# Editing an antibody against a mollusc nuclear receptor protein

The target is a nuclear receptor domain-containing protein from a mollusc, possibly just one domain of it. The site spans two helical stretches and a loop.

Target sequence: MATDIVTAERPVNCKKSDAVCLVCGDRASGKHYGVLSCDGCRGFFKRSIRRNLDYVCKESGACVVDIARRNQCQACRFRKCLDMKMNKDGE

Starting antibody Fv: VH: QVQLVQSGSEVKKPGASVKVSCKASGYDFTNHPISWVRQAPGQGLEWMGWIDNDNGVTKYGNNLQGRVTVTTDTSTATAYMEVRSLTSDDTAVYYCARLEVVSINEKRDVWGQGTLVTVSS VL: DVVMTQSPLSLPVTLGQPASISCRSSQSVLTYYGNTYLNWFQQRPGQSPRRLIYKASNRASGVPDRFSGSGSGTTFTLKISRVEAEDVGIYYCMQSLKSPLTFGQGTKVEIK

Backbone model:
Amino acid sequence: MATDIVTAERPVNCKKSDAVCLVCGDRASGKHYGVLSCDGCRGFFKRSIRRNLDYVCKESGACVVDIARRNQCQACRFRKCLDMKMNKDGE
Amino acid sequence: QVQLVQSGSEVKKPGASVKVSCKASGYDFTNHPISWVRQAPGQGLEWMGWIDNDNGVTKYGNNLQGRVTVTTDTSTATAYMEVRSLTSDDTAVYYCARLEVVSINEKRDVWGQGTLVTVSS
Amino acid sequence: DVVMTQSPLSLPVTLGQPASISCRSSQSVLTYYGNTYLNWFQQRPGQSPRRLIYKASNRASGVPDRFSGSGSGTTFTLKISRVEAEDVGIYYCMQSLKSPLTFGQGTKVEIK
């Protein structure tokens, strides 16, 4: 049995109502790339590292990354992924 | 292998414009922005701006924003930088660079060889 | 704009001796999340610049371990433990947290 997560058991400290994506604040679907994150931020990070993408922020580099605005600046979203410690070795 | 090759040196009169090209090879051009950095003789590096080669989004340095335009042609994998209304203070070597500001994979720049632009009357 | 101030601007050294270059930023270059976006570049005579250090203390690929970076907040240091002839050139700090990206004035390292 090779699955890490899809079990009836949850980590002792995991609270479903408090499980939020550390990048954008959406509902987390689990720990991805070492960080509690939603499927959207997981997919975004996966695409970014798989294709070795880099991004330009058209503002000052401090765009808000939340549910409503996470798609408005790829550069700031990716930086926040990295700053929250998402990493390719984290699964 | 990843390369950025720039157009040759130019001599211009004050008031003219110059357009420097930067041809990329060895990678998917649209995956990485291009920055432009200049260096006046005996002086330091000045970041001029950058462009996202996929969607055309740009950001410029504050000192040159009104006179500099960067563009790309994705069909030829070439970035361009134009400086208008040249003065002798614009005499410099102009570099294009793939500055990996946020990349997770490899932390190594790729720089063009530089293009000397001389502005003299 | 974030102003980057280097010292010294000229640094004559003896081969085999250590060298130390300071950089100060006018604003913190630390993200809220604890990452410091401070870089060091080397430019050898007649060559394009290359990155030596990113995130204050990480060596870029292919950079010898005699180069090290340290610091946080607004004050940063680049050290060369034993200067070699190939280390002659100009060294720049650069912040990459805020747009526009800004360089220090440069420090010219030369062998005396």

Numbering is sequential along each chain. All structures and outcomes here are model predictions, untested by experiment. Each mutant is built on and compared with the reference, the best design so far.

## Light-chain Thr31Leu, Tyr33Arg, Ser96Thr, Leu97Gly

In CDR-L1, Thr31 hydrogen-bonds to target Asp83, and Tyr33 lies against target Lys80, Asp83 and Met84. The backbones of CDR-L3 Ser96 and Leu97 bond to target Arg79. The prediction is reduced binding. No reliable pose emerges; arginine beside target Lys80 may be repelled, but no edit is isolated.

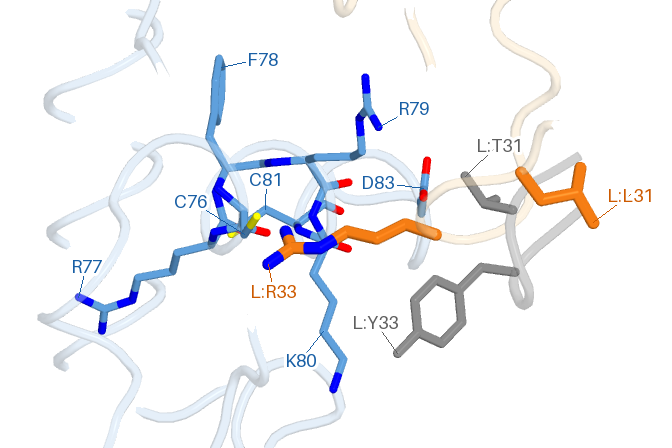
Light-chain Tyr33Arg and Thr31Leu, overlaid on the earlier pose near target Lys80 and Asp83, with old side chains gray, new ones orange and target residues blue. These views use one predicted model apiece and draw its polar contacts as dashes; some don't hold up in repeat predictions, and the text doesn't count them.

## Heavy-chain Pro33Val

Pro33 in CDR-H1 rests on target Asp54, Tyr55 and Val56. Predicted target engagement falls. The mutant cannot be placed confidently, so contacts offer no explanation.

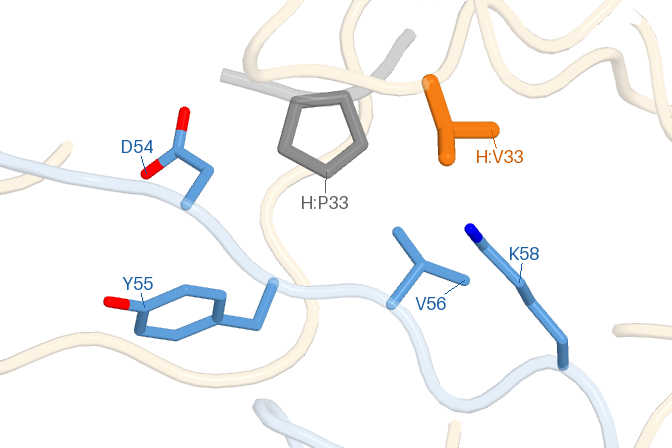
Heavy-chain Pro33Val beside target Asp54, Tyr55 and Val56.

## Heavy-chain Val101Ile

Val101 in CDR-H3 bonds through its backbone to target Asp54. Modelled affinity rises, and this mutant becomes the reference. Isoleucine keeps the same bond, leaving the gain unexplained by contacts.

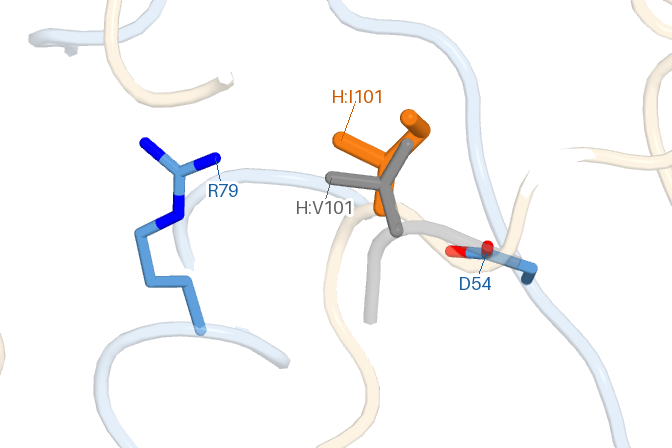
Heavy-chain Val101Ile with target Asp54 and Arg79.

## Heavy-chain Ser103Thr; light-chain Tyr33Leu, Ser96Gln, Leu97Ile

CDR-H3 Ser103 grazes target Leu82. Light-chain Tyr33 hydrogen-bonds to target Lys80, while Ser96 and Leu97 hold target Arg79. This mutant is expected to bind far less tightly. Its pose is uncertain; losing the tyrosine's ring and hydroxyl may contribute.

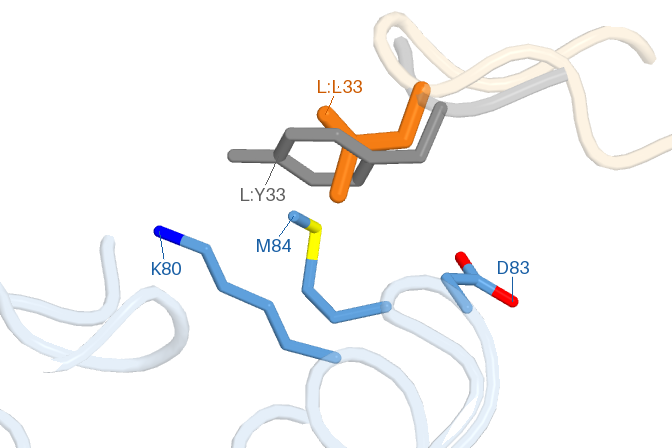
Light-chain Tyr33Leu, overlaid on the earlier pose near target Lys80, Asp83 and Met84.

## Heavy-chain Pro33Val, Asp54Lys, Asn55Asp, Glu100Pro

Pro33 sits on the target loop, CDR-H2 Asp54 and Asn55 lack steady contacts, and CDR-H3 Glu100 brushes target Asp54. The predicted call is enhanced binding, and all four edits carry forward.

Heavy-chain Lys54 bonds to the backbone of target Asp54 and leans on target Tyr55, while heavy-chain Asp55 forms a salt bridge with target Lys58. Heavy-chain Val102 gains a backbone bond to target Tyr55. Better charge matching plausibly helps, including the removal of acids near target Asp54. Pro33Val, unfavorable alone, is accommodated in this company.

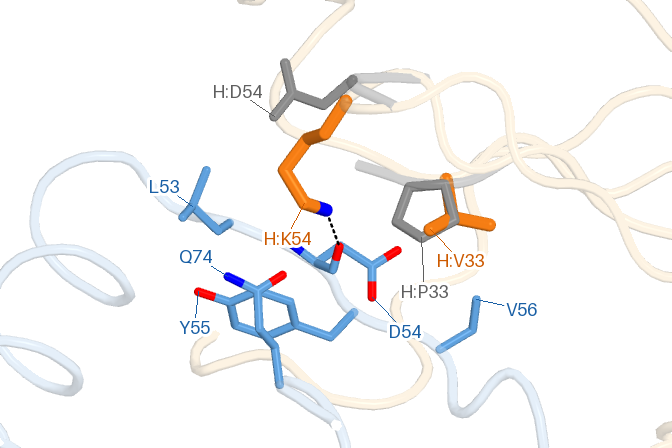
Heavy-chain Pro33Val and Asp54Lys near target Asp54, Tyr55 and Val56.

## Heavy-chain Trp50Tyr

Trp50 in CDR-H2 covers target Val56 and Lys58. Predicted engagement is comparable, so the reference stays. Tyrosine retains only the Val56 contact, suggesting that a smaller aromatic ring suffices.

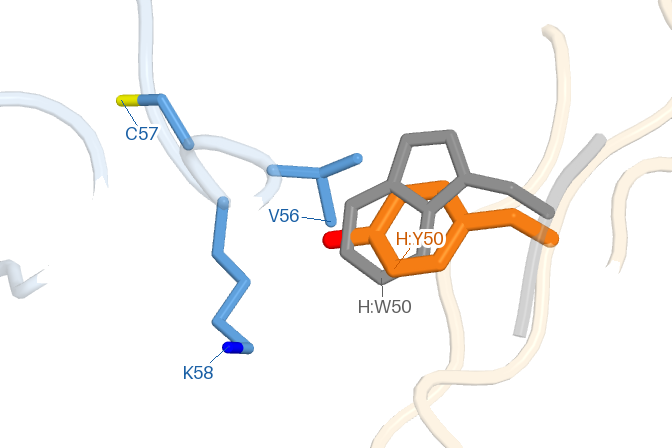
Heavy-chain Trp50Tyr beside target Val56 and Lys58.

## Heavy-chain His32Glu, Pro100Arg; light-chain Leu97Glu

CDR-H1 His32 touches target Asp54, which Pro100 only skims; light-chain Leu97 lies against target Arg79. Computed affinity is lowered. Glu97 gains a salt bridge to Arg79, but Glu32 disengages and heavy-chain Asn31 loses its bonds to the target backbone. An acid near target Asp54 may unsettle CDR-H1, outweighing the new bridge.

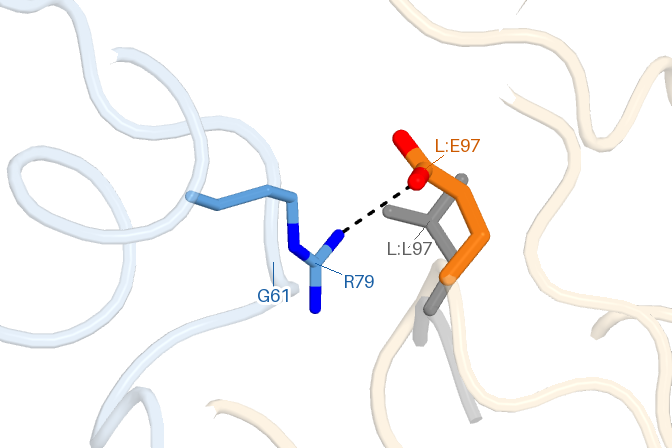
Light-chain Leu97Glu with target Gly61 and Arg79.

## Light-chain Lys98Phe

Lys98 in CDR-L3 grazes target Ser60. The mutant should bind about as tightly as the reference, by prediction, and is not kept. Phenylalanine is equally peripheral and probably finds little surface to bury.

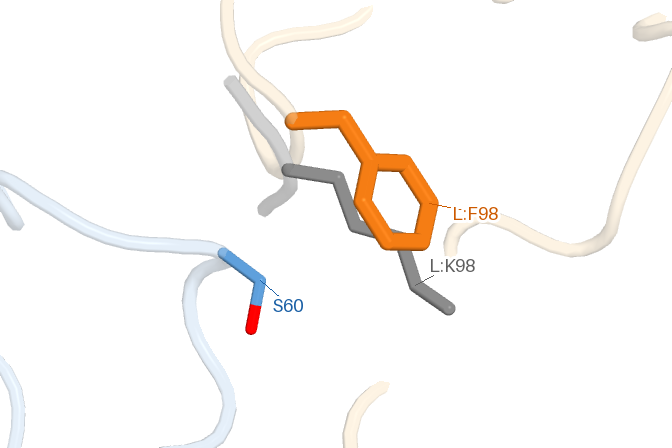
Light-chain Lys98Phe near target Ser60.

## Heavy-chain Val33Pro, Pro100Ser, Ile101Phe

Val33 contacts target Asp54 and Val56, Pro100 skims that aspartate, and Ile101 bonds to it through the backbone. The model calls for reduced binding. Pro33 keeps the valine's contacts, but Phe101 loses the bond, and heavy-chain Val102 and Ser103 loosen from the target loop. A bulkier, less constrained CDR-H3 may sit less well.

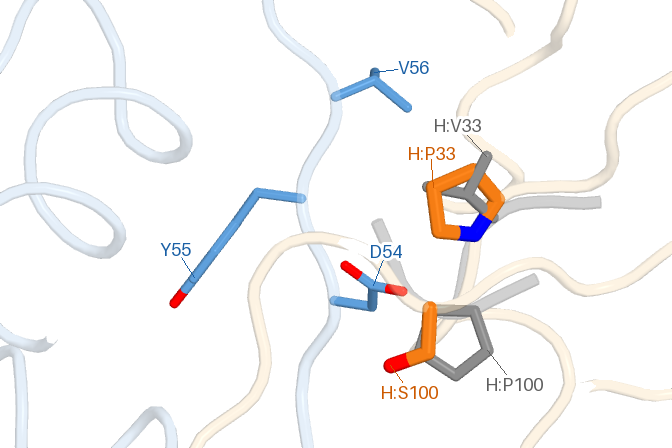
Heavy-chain Val33Pro and Pro100Ser near target Asp54, Tyr55 and Val56.

## Heavy-chain Lys54Leu, Asp55Asn, Ser103Arg

Lys54 holds target Asp54 and Tyr55, Asp55 pairs with target Lys58, and Ser103 bonds to the backbone of target Leu53. Predicted engagement is reduced. Leu54 disengages, Asn55 trades the salt bridge for a hydrogen bond to target Gln74, and Arg103 meets target Phe78. Heavy-chain Ile101 and Val102 lose their backbone bonds, so a looser grip on the target loop is the likely cost.

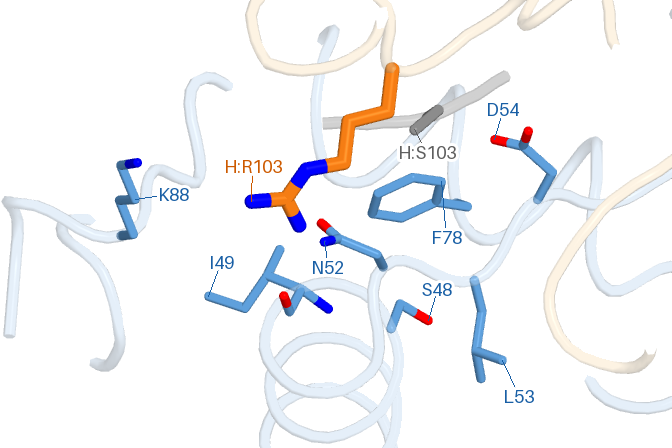
Heavy-chain Ser103Arg among target Leu53, Asp54 and Phe78.

## Heavy-chain Asp28Thr, Val57Ala; light-chain Asn35Ala, Lys98Gln

CDR-H1 Asp28 has no steady partner, and CDR-H2 Val57 touches target Lys58. CDR-L1 Asn35 hydrogen-bonds to target Asp83, and Lys98 brushes target Ser60. Modelled affinity is raised, making this the reference. Thr28 stays free, Ala57 still reaches Lys58, Gln98 settles against Ser60, and Ala35 gives up the hydrogen bond. That bond appears dispensable, but the contacts do not clearly explain the gain.

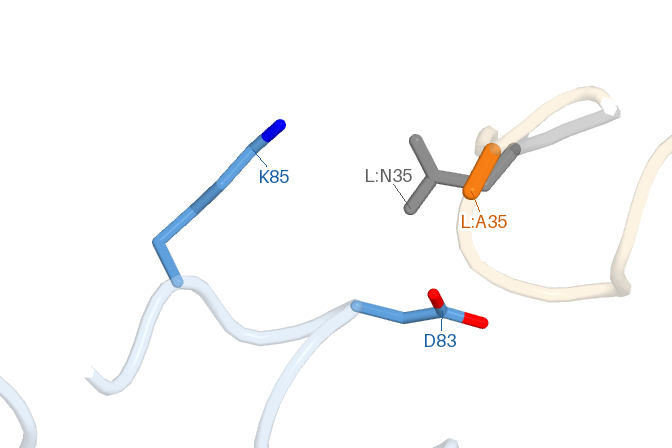
Light-chain Asn35Ala near target Asp83 and Lys85.

## Heavy-chain His32Tyr, Ile104Arg; light-chain Ala35Val, Ser96His

His32 bonds to the backbone of target Asn52, and CDR-H3 Ile104 rests on target Ile49. Light-chain Ala35 grazes target Asp83, while Ser96 holds target Arg79. Binding is predicted to be far less tight. No dependable pose results. Arginine's charge probably suits the hydrophobic patch around Ile49 poorly, though the other edits could contribute.

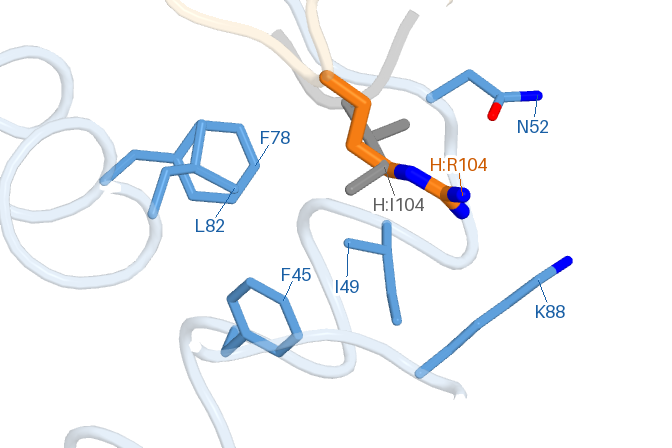
Heavy-chain Ile104Arg near target Phe45, Ile49, Phe78 and Leu82.

## Light-chain Ser99Asn

Ser99 in CDR-L3 has no steady contact in this reference. The edit does essentially nothing to predicted binding and is dropped. Asparagine bonds to the backbone of target Cys57 and Glu59, perhaps only replacing bonds to water.

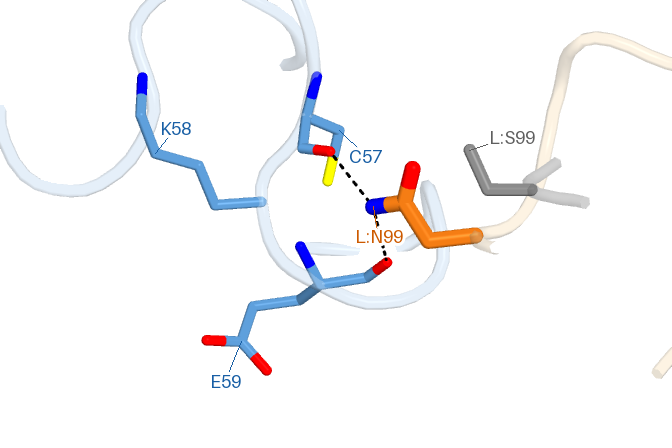
Light-chain Ser99Asn with target Cys57, Lys58 and Glu59.

## Heavy-chain Val33Ile, Val102Pro; light-chain Tyr33Arg, Tyr37Gly

Val33 touches the target loop. CDR-H3 Val102 pairs backbones with target Tyr55 and nestles against target Ala75, Phe78 and Arg79. Light-chain Tyr33 and Tyr37, both in CDR-L1, contact target Asp83. Computed engagement drops sharply. The pose is unresolved, plausibly because proline lacks a backbone NH and both tyrosine rings are gone.

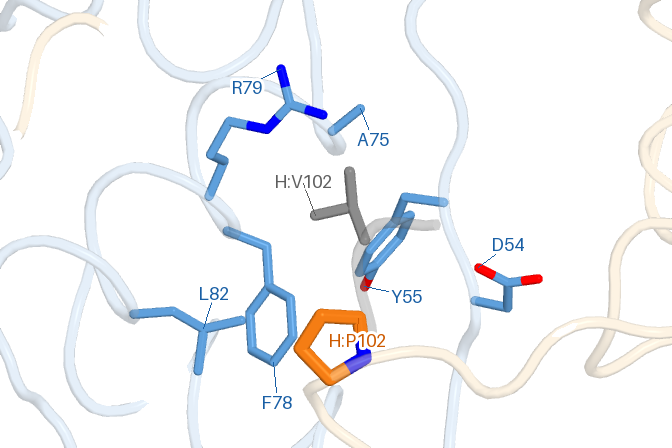
Heavy-chain Val102Pro, overlaid on the earlier pose near target Tyr55, Ala75, Phe78 and Arg79.

## Heavy-chain Asn31Val

Asn31 in CDR-H1 bonds to the backbone of target Arg51 and Asp54 and touches target Leu53. Predicted affinity is lowered. Valine keeps the Leu53 and Asp54 contacts but has no polar side chain to offer Arg51, the likely reason for the loss.

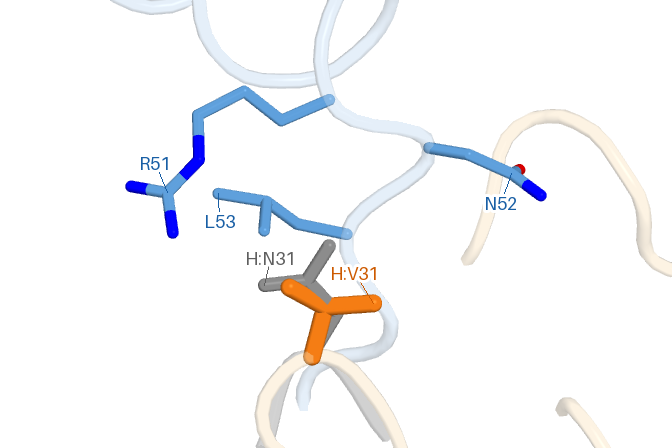
Heavy-chain Asn31Val beside target Arg51, Asn52 and Leu53.

## Heavy-chain Lys107Gly; light-chain Tyr32Ser, Thr36Ser

CDR-H3 Lys107 and CDR-L1 Tyr32 and Thr36 make no steady target contacts. This mutant is expected to bind more tightly and becomes the reference. The replacements also stay clear of the target, but light-chain Lys55 in CDR-L2 gains a salt bridge to target Asp83. Smaller side chains may let the loops settle differently.

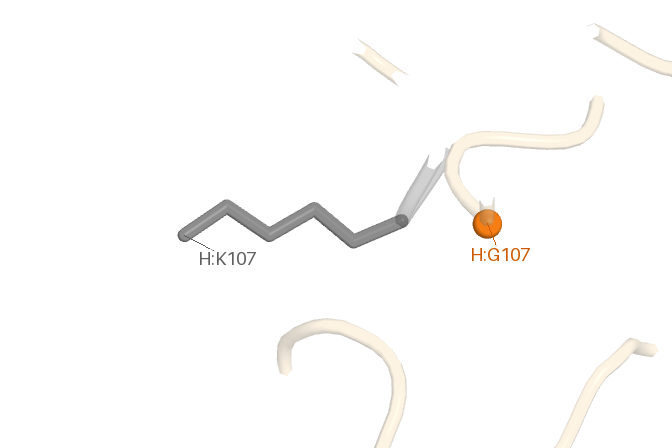
Heavy-chain Lys107Gly, with no target residue near enough to draw.

## Heavy-chain Asn31Leu, Ala57Leu, Asn105Leu; light-chain Ser96Asn

Asn31 bonds to the backbone of target Arg51, Ala57 touches target Lys58, and CDR-H3 Asn105 hydrogen-bonds to target Asn52. Light-chain Ser96 holds target Arg79. The predicted call is greatly reduced binding. Positions 57 and 96 keep their contacts, but Leu31 merely rests against Arg51 and Leu105 disengages. As with Asn31Val, this edge of the site seems to need polar partners.

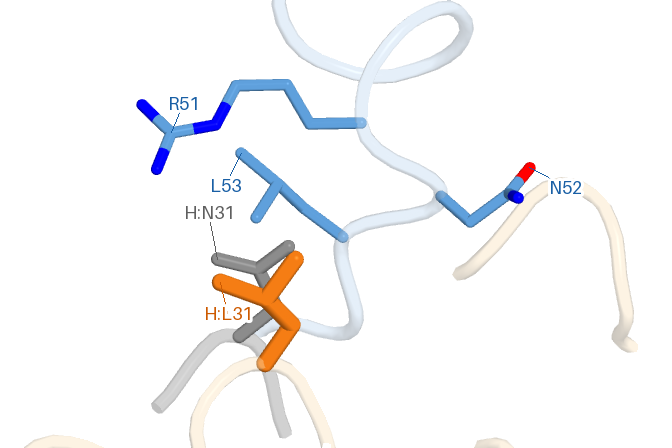
Heavy-chain Asn31Leu beside target Arg51, Asn52 and Leu53.

## Heavy-chain Val102Asn, Ser103Asp; light-chain Tyr37Phe, Leu97Ala

Val102 bridges target Tyr55 and the helix bearing Phe78, and Ser103 touches target Asp54. Light-chain Tyr37 hydrogen-bonds to target Asp83, while Leu97 is peripheral. Modelled engagement is much reduced. Asn102 keeps only Phe78, Asp103 shifts to target Leu82, Phe37 loses Asp83, and Ala97 remains marginal. Lost hydrophobic packing, repulsion from target Asp54 and the missing hydroxyl could each contribute.

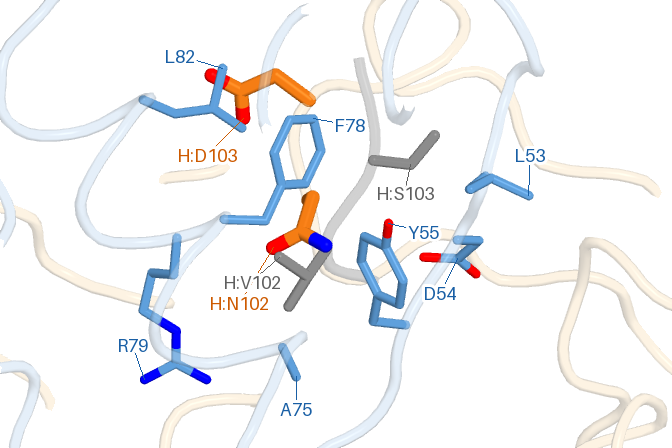
Heavy-chain Val102Asn and Ser103Asp among target Asp54, Tyr55, Phe78 and Leu82.

## The resulting design

The overall best carries heavy-chain Asp28Thr, Pro33Val, Asp54Lys, Asn55Asp, Val57Ala, Glu100Pro, Val101Ile and Lys107Gly, with light-chain Tyr32Ser, Asn35Ala, Thr36Ser and Lys98Gln. It is predicted to bind far better than the start, with moderate confidence in its interface.

Final sequence: VH: QVQLVQSGSEVKKPGASVKVSCKASGYTFTNHVISWVRQAPGQGLEWMGWIDNKDGATKYGNNLQGRVTVTTDTSTATAYMEVRSLTSDDTAVYYCARLPIVSINEGRDVWGQGTLVTVSS VL: DVVMTQSPLSLPVTLGQPASISCRSSQSVLTSYGASYLNWFQQRPGQSPRRLIYKASNRASGVPDRFSGSGSGTTFTLKISRVEAEDVGIYYCMQSLQSPLTFGQGTKVEIK

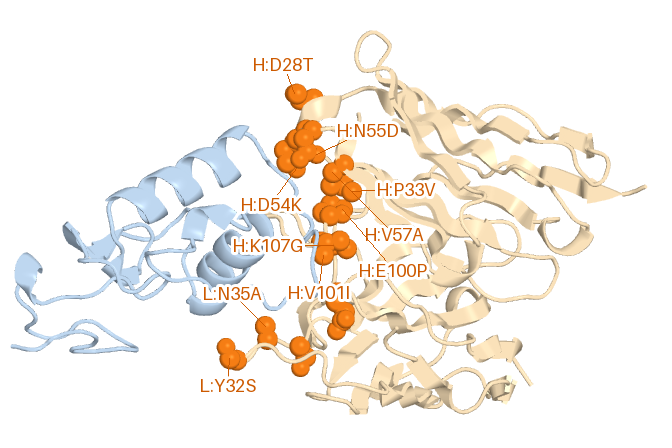
The whole final complex, target pale blue and binder pale orange, with side chains changed from the start as orange spheres.

## What this target wants

Along the target loop, the predictions favor heavy-chain Asn31, His32 and Asn105 as polar partners for Arg51 and Asn52, an aromatic ring at heavy-chain 50 over Val56, and heavy-chain Lys54 and Asp55 facing target Asp54 and Lys58. CDR-H3 does best with isoleucine at 101, a small serine at 103, and hydrophobic Val102 and Ile104 against the helices.

Around target Arg79, Lys80 and Asp83, they favor keeping light-chain Tyr33, Tyr37 and Ser96, with Thr31 and Lys55 as further partners for Asp83. Light-chain 98 and 99 tolerate change.

The predictions argue against acids near target Asp54, polar or charged replacements at heavy-chain 102 and 104, proline at 102, and hydrophobic replacements for heavy-chain Asn31 and Asn105. Of these warnings, only the one for Asn31 rests on an isolated edit; the others are inferred from combined mutants.